Mutating a minibinder against a bacterial TfoX domain protein

The target is a bacterial TfoX N-terminal domain-containing protein.

Target sequence: MVGRSEAENFLRDFAHWHCGVRLGYLFGRSALFANRRVFARVVSGRLECRVKRRPHDSKFHWMELCTTGSASQLQAVSDLERSARLVVSRCGNENV

Starting binder: SKRKMTKKEIKLVREAIAAGSLSLAKYALIFLVDNSPYVPKREKRKAKRLIRESKRALMTKKTHRKYRRKFKRKVKKFFEINIANQ

Folding the sequences together gives this model.
Amino acid sequence: MVGRSEAENFLRDFAHWHCGVRLGYLFGRSALFANRRVFARVVSGRLECRVKRRPHDSKFHWMELCTTGSASQLQAVSDLERSARLVVSRCGNENV
Amino acid sequence: SKRKMTKKEIKLVREAIAAGSLSLAKYALIFLVDNSPYVPKREKRKAKRLIRESKRALMTKKTHRKYRRKFKRKVKKFFEINIANQ
Repeated sequence: MVGRSEAENFLRDFAHWHCGVRLGYLFGRSALFANRRVFARVVSGRLECRVKRRPHDSKFHWMELCTTGSASQLQAVSDLERSARLVVSRCGNENV
Repeated sequence: SKRKMTKKEIKLVREAIAAGSLSLAKYALIFLVDNSPYVPKREKRKAKRLIRESKRALMTKKTHRKYRRKFKRKVKKFFEINIANQ
């Protein structure tokens, strides 16, 4: 049993500040869920979120996020919020 | 992680504040505190206190929606006073 990583602490903090997001677990590591769908995870020390590489893709892909430094953290929060909206909309229609 | 903010970084912060997200506003404020050379020490302390107080406020359901608007407004004002006008 390893302690909580910086990536997992980042996800916990995100969920605290975002009421539409739930902190949960996937394979023993912290993960984020929106509308019961996972959109962020920690795998092998990497923080990843679900994305569509093109707006019309039918499948989500996992994209690695960097949280080293406040500029990367700001970008990661932006990506996490977009990812949460994507999984909530399910059909790919996501104007906010 | 150099301390001088570029035009691209300023644009990123402005967009984060405009998005209306509480998480984005918080991290935009953290970025400004960490990376702007023009923010006075007193203003940095105010920003850190605002973040701490806001985290506490979010633990109560009754104030969550009301505080969201107030916090975002304060972050926008901080940016305008300390970054956009300098």

All structures and binding effects here are model predictions, not experimental findings.

Step 1. What effect does Gly20Asp/Ser23Val/Phe31Tyr have on predicted affinity? In the starting binder, our initial template, loop residue Gly20 makes no steady contact. In helix 2, Ser23 touches target Phe14, and Phe31 lies against target Ser70, Ala71 and Leu74.

Result: Predicted affinity increases greatly, and this becomes the template. Val23 adds contacts with target Trp17, His18, Val77 and Glu81, while the other positions' contacts are unchanged. Valine filling a largely hydrophobic pocket is the likeliest explanation, though it is not tested alone.

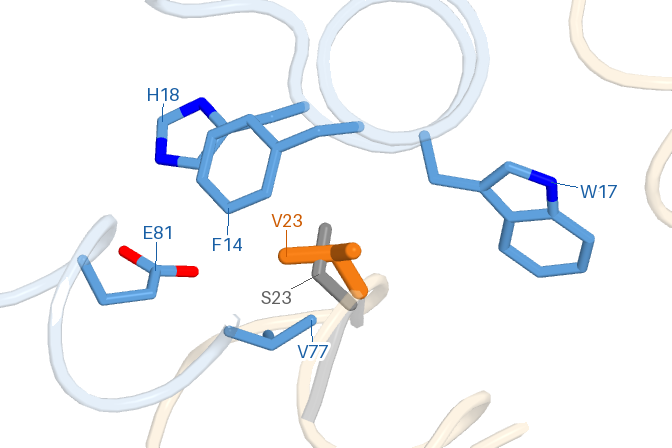
Ser23Val beside target Phe14, Trp17, His18, Val77 and Glu81, with the old side chain gray, the new orange and the target blue. Each close-up shows one of several predicted models, with close polar atoms joined by dashes; the description keeps to bonds found in a majority of the models.

Step 2. How would Val23Trp change modelled engagement with the target? Val23 sits among target Phe14, Trp17, His18, Val77 and Glu81.

Result: Modelled engagement weakens greatly. Tryptophan reaches target Asp13 but loses Glu81, and binder Lys26 and Tyr27 lose their bonds to Asp13. The ring is probably too bulky here.

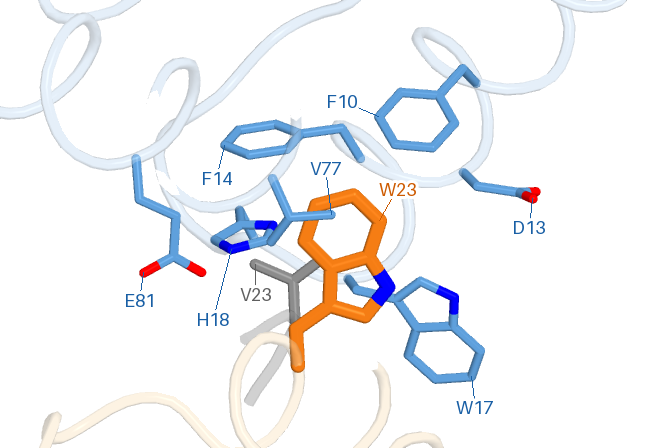
Val23Trp with target Asp13, Phe14, Trp17, His18 and Val77.

Step 3. Which way does Asp34Glu/Leu58Arg shift computed affinity? Asp34, in helix 2, hydrogen-bonds to target Ser70, and loop residue Leu58 rests on target Trp17.

Result: Upward; predicted affinity rises, and both mutations are kept. Glu34 retains the hydrogen bond, while Arg58 has no steady partner. Binder Glu15, Ala28 and Met59 gain contacts with target Ser78, Leu74 and Trp17, respectively, as others lapse, so the benefit may be indirect.

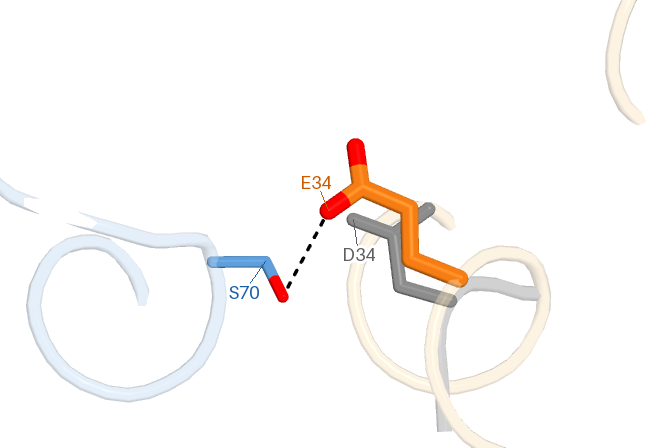
Asp34Glu beside target Ser70.

Step 4. Is Ala28Glu/Ser54Gln expected to be worse at binding than the template? Ala28, in helix 2, touches target Leu74; Ser54, in helix 3, touches target Trp17.

Result: Yes, it is predicted to be far worse. Both contacts persist, but binder Glu15 loses its hydrogen bond to target Ser78. A charge against leucine, crowding beside tryptophan, or both could be responsible.

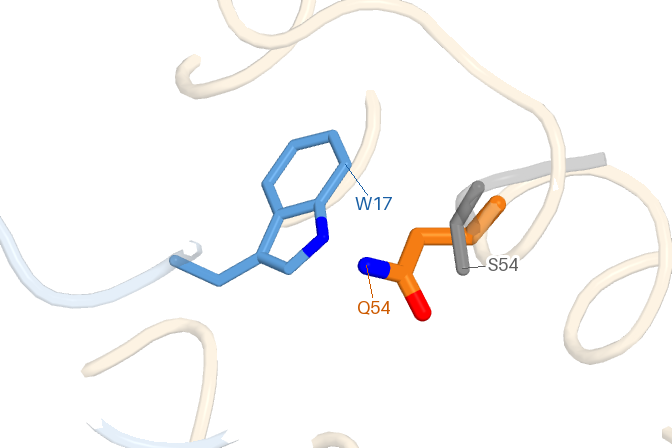
Ser54Gln beside target Trp17.

Step 5. Is Leu12Ile/Tyr31Glu/Glu34Tyr predicted to be a stronger or weaker binder than the template? Leu12, in helix 1, contacts target Leu74 and Gln75. Tyr31 covers target Ser70, Ala71 and Leu74, and Glu34 bonds to Ser70.

Result: A much weaker one, by prediction. No reliable bound arrangement emerges, so the contacts offer no explanation. Putting a carboxylate on the nonpolar Ala71 and Leu74 patch is one plausible cost.

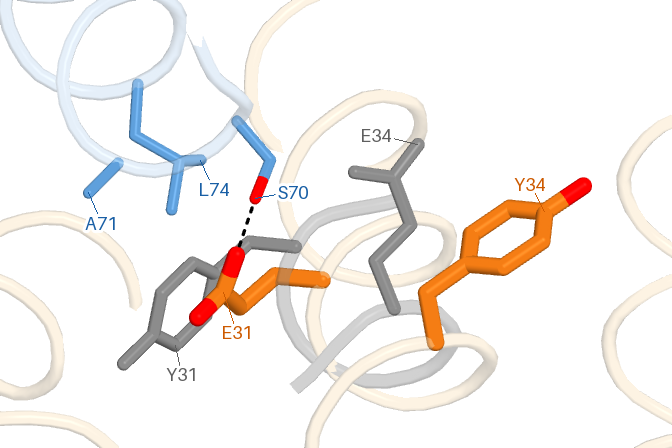
Tyr31Glu and Glu34Tyr with target Ser70, Ala71 and Leu74.

Step 6. What does Leu22His/Ser54Val do to predicted affinity? Leu22, in helix 2, and Ser54 both lean on target Trp17.

Result: Computed affinity decreases. Both replacements still touch Trp17, but binder Val23 loses target Phe14 and Val77. Reshaping the surface around the tryptophan may unseat that valine.

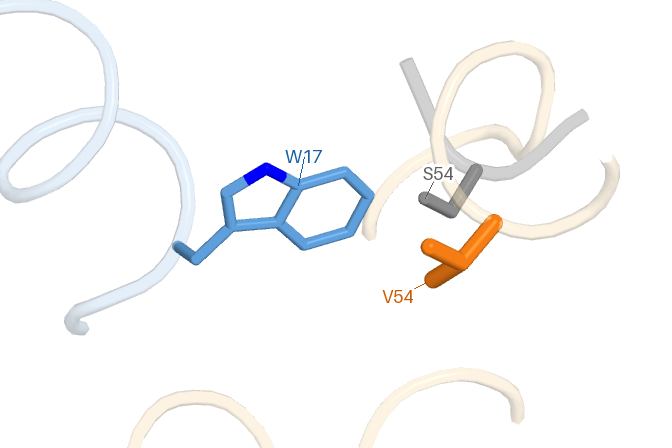
Ser54Val beside target Trp17.

Step 7. How would Lys26Val alter modelled engagement? Lys26, in helix 2, forms a salt bridge with target Asp13 and touches target Trp17.

Result: Predicted engagement strengthens, and Val26 joins the template. Binder residues 26 and 27 lose their bonds to Asp13, but Val26 keeps Trp17, Tyr27 now reaches it, and Ser54 hydrogen-bonds to it and, through a backbone bond, to target His16. A compact hydrophobic side chain seems to let Trp17 settle better, outweighing the salt bridge.

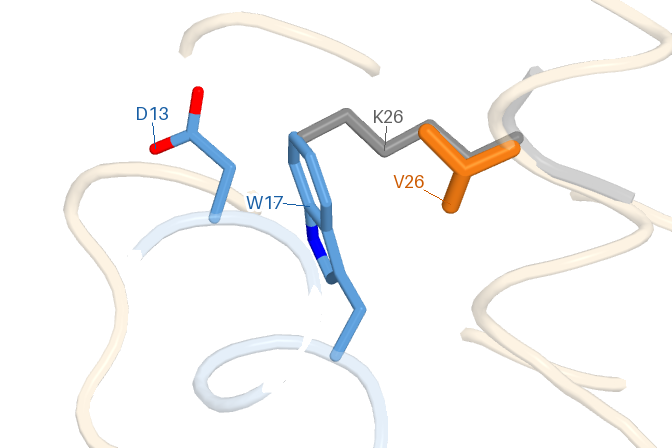
Lys26Val with target Asp13 and Trp17.

Step 8. In which direction does Val13Trp/Val23Met move computed affinity? Val13, in helix 1, only grazes target Leu74. Val23 fills its pocket and shares a backbone hydrogen bond with target Trp17.

Result: Downward; predicted affinity drops sharply. Trp13 adds no contact, and Met23 loses the backbone bond and target Glu81. Binder Ala28 and Tyr31 also leave Leu74. This fits a size limit at position 23, although Trp13 may contribute.

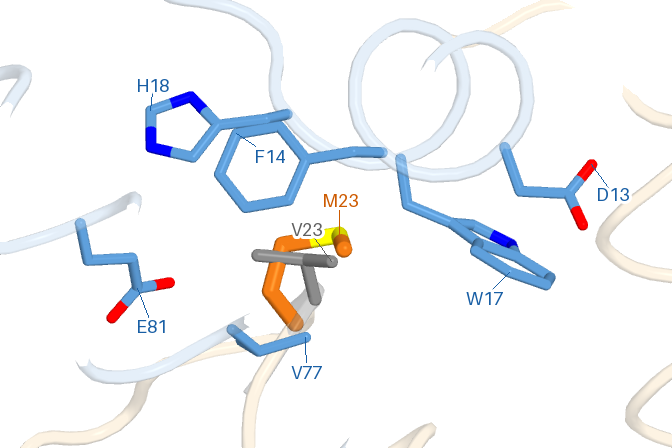
Val23Met with target Phe14, Trp17, His18, Val77 and Glu81.

Step 9. Is Leu12Trp/Leu24Arg/Ala28Asp predicted to bind worse than the template? Leu12 contacts target Leu74 and Gln75, Ala28 contacts Leu74, and Leu24, in helix 2, lies on target Val77 and Ser78.

Result: Yes, it is computed to be worse. Arg24 trades its packing for a salt bridge with target Glu81, and Trp12 loses Gln75. Bulk at position 12 or the charge of Asp28, both still against Leu74, may be the cost.

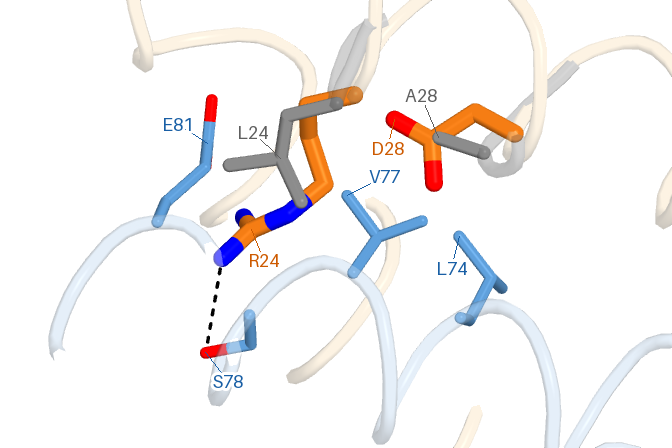
Leu24Arg and Ala28Asp with target Leu74, Val77, Ser78 and Glu81.

Step 10. Which better describes Lys11Glu as modelled, a stronger binder or a weaker one? Lys11, in helix 1, has no steady target contact.

Result: Neither; predicted binding is about equivalent, and the template stays. Glu11 also lacks a partner, which probably explains why reversing the charge matters little.

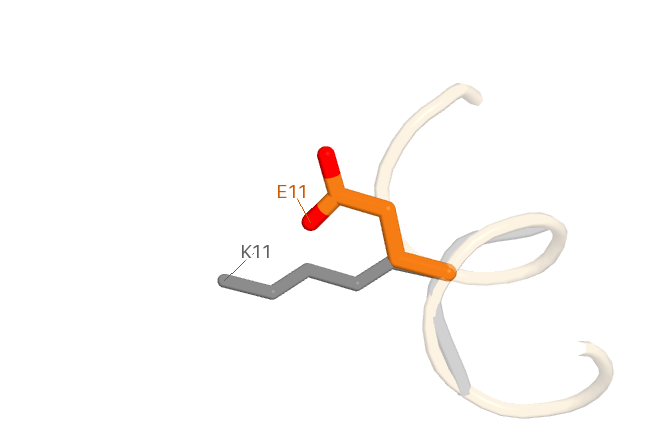
Lys11Glu, with no target residue close enough to draw.

Step 11. What effect does Leu24Arg/Val26Ile/Tyr31Ile have on computed affinity? Leu24 touches target Val77 and Ser78, Val26 touches Trp17, and Tyr31 covers Ser70, Ala71 and Leu74.

Result: No discernible effect is predicted, so the template stays. Both isoleucines preserve their predecessors' contacts. Arg24 bonds to target Ser78 and Glu81 but approaches the like charge of target Arg85, so gains and costs may cancel.

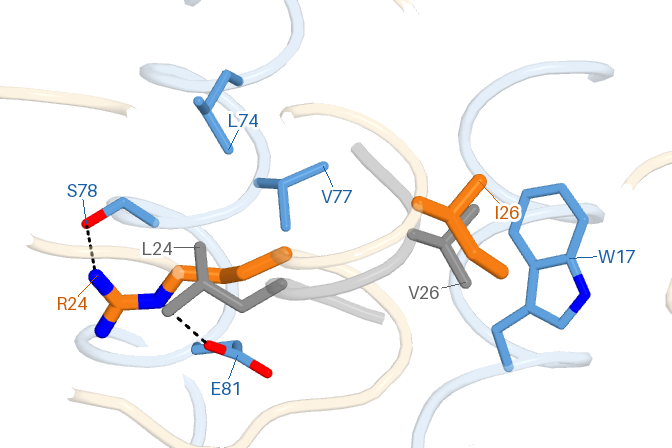
Leu24Arg and Val26Ile with target Trp17, Leu74, Val77, Ser78 and Glu81.

Step 12. How would Leu12Phe/Ser21His/Met59Tyr change predicted engagement? Leu12 meets target Leu74 and Gln75. In the binder's loops, Ser21 hydrogen-bonds to target Glu81 and Met59 rests on target His16.

Result: Modelled engagement weakens greatly. Phe12 keeps only Leu74, His21 and Tyr59 have no steady partners, and binder Lys8 and Glu15 lose target Gln75 and Ser78. The rings may fit these edges poorly, but blame cannot be apportioned.

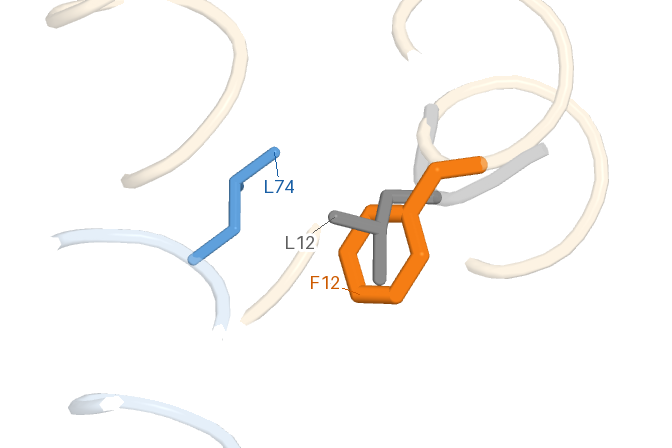
Leu12Phe beside target Leu74, with the old binder laid onto the new pose.

Step 13. Which way does Tyr31Phe/Lys55Gln shift modelled affinity? Tyr31 covers target Ser70, Ala71 and Leu74. Lys55, in helix 3, forms a salt bridge with target Asp13, makes a backbone hydrogen bond with His16 and touches Trp17.

Result: Neither way; predicted affinity is about unchanged, and the template stays. Of these contacts only the salt bridge disappears, suggesting that both it and the tyrosine hydroxyl are dispensable.

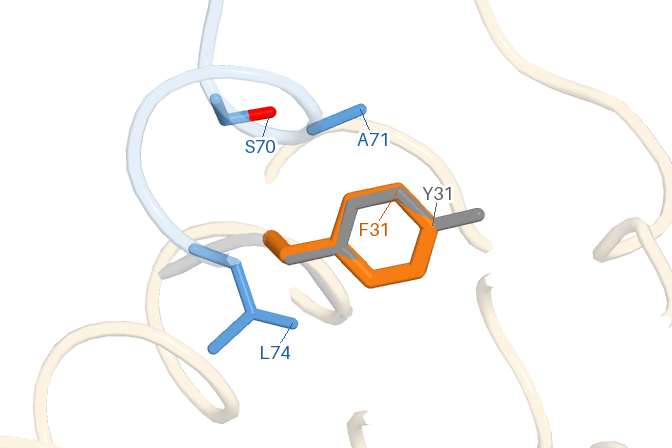
Tyr31Phe with target Ser70, Ala71 and Leu74.

Step 14. Is Val23Trp/Ala28Val/Ser54Met expected to be worse at binding than the template? Val23 occupies its pocket beside target Phe14, Ala28 touches Leu74, and Ser54 hydrogen-bonds to His16 and Trp17.

Result: Yes, far worse in the prediction. Trp23 loses target Phe14, Glu81 and the backbone bond to Trp17. Met54 touches Trp17 without serine's hydrogen bonds, while Val28 keeps Leu74. Crowding is likely, since Val23Trp alone was already costly.

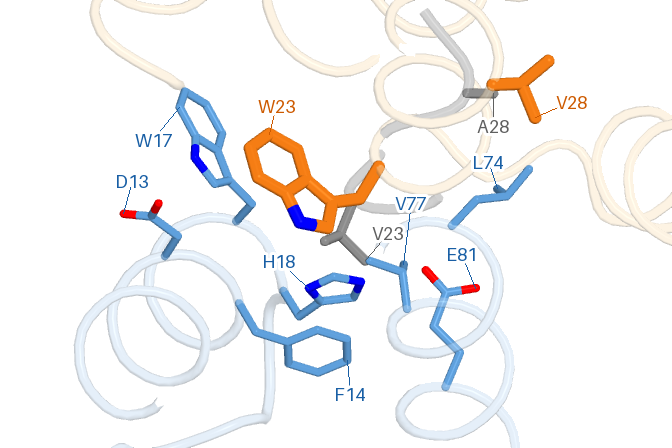
Val23Trp and Ala28Val with target Phe14, Trp17, His18, Leu74 and Val77.

Step 15. Is Val13Ser/Ser54His/Lys55Asp computed to be a stronger or weaker binder? Val13 brushes target Leu74, Ser54 and Lys55 engage target His16 and Trp17, and Lys55 pairs with target Asp13.

Result: A far weaker one is predicted, with no dependable pose from which to read contacts. Asp55 might repel target Asp13, and His54 might crowd Trp17.

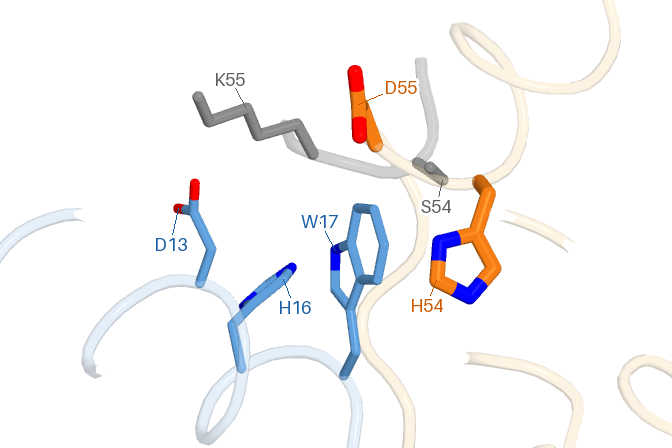
Lys55Asp and Ser54His with target Asp13, His16 and Trp17.

Step 16. What does Ala57Lys/Glu80Lys do to predicted affinity? Loop residue Ala57 only skims target His16, and Glu80, in helix 4, has no steady contact.

Result: Computed affinity hardly changes, and the template stays. Lys57 makes a backbone hydrogen bond with His16 and Lys80 has no partner, so both side chains probably face solvent.

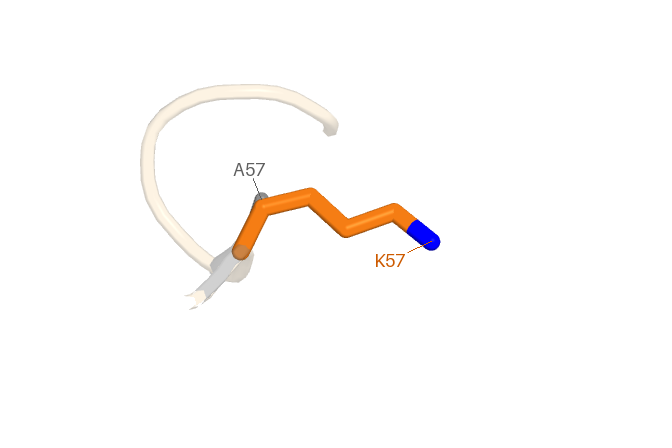
Ala57Lys, with no target residue close enough to draw.

The best design is the template from step 7, carrying Gly20Asp/Ser23Val/Lys26Val/Phe31Tyr/Asp34Glu/Leu58Arg. It is predicted to bind far better than the start.

Final binder: SKRKMTKKEIKLVREAIAADSLVLAVYALIYLVENSPYVPKREKRKAKRLIRESKRARMTKKTHRKYRRKFKRKVKKFFEINIANQ

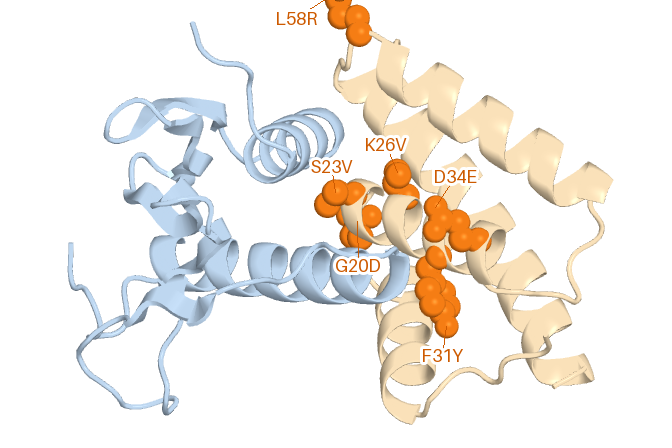
The final complex, with the target pale blue, the binder pale orange and side chains that differ from the start as orange spheres.

What does this target want from a binder? The predictions favor compact hydrophobic side chains around target Trp17, especially valine at binder position 23 and valine, or perhaps isoleucine, at 26, supported by Leu22 and Tyr27. They also favor nonpolar cover for target Leu74 from binder Leu12, Ala28 and an aromatic residue or isoleucine at 31. Binder Ser21, Glu15, Glu34 and Ser54 supply hydrogen bonds to target Glu81, Ser78, Ser70 and Trp17, respectively, whereas salt bridges to target Asp13 appear optional.

The predictions most clearly disfavor tryptophan at binder position 23. On evidence from combined mutations only, they also argue against methionine there, larger residues at 54, rings at 12, and acids at 28, 31 or 55.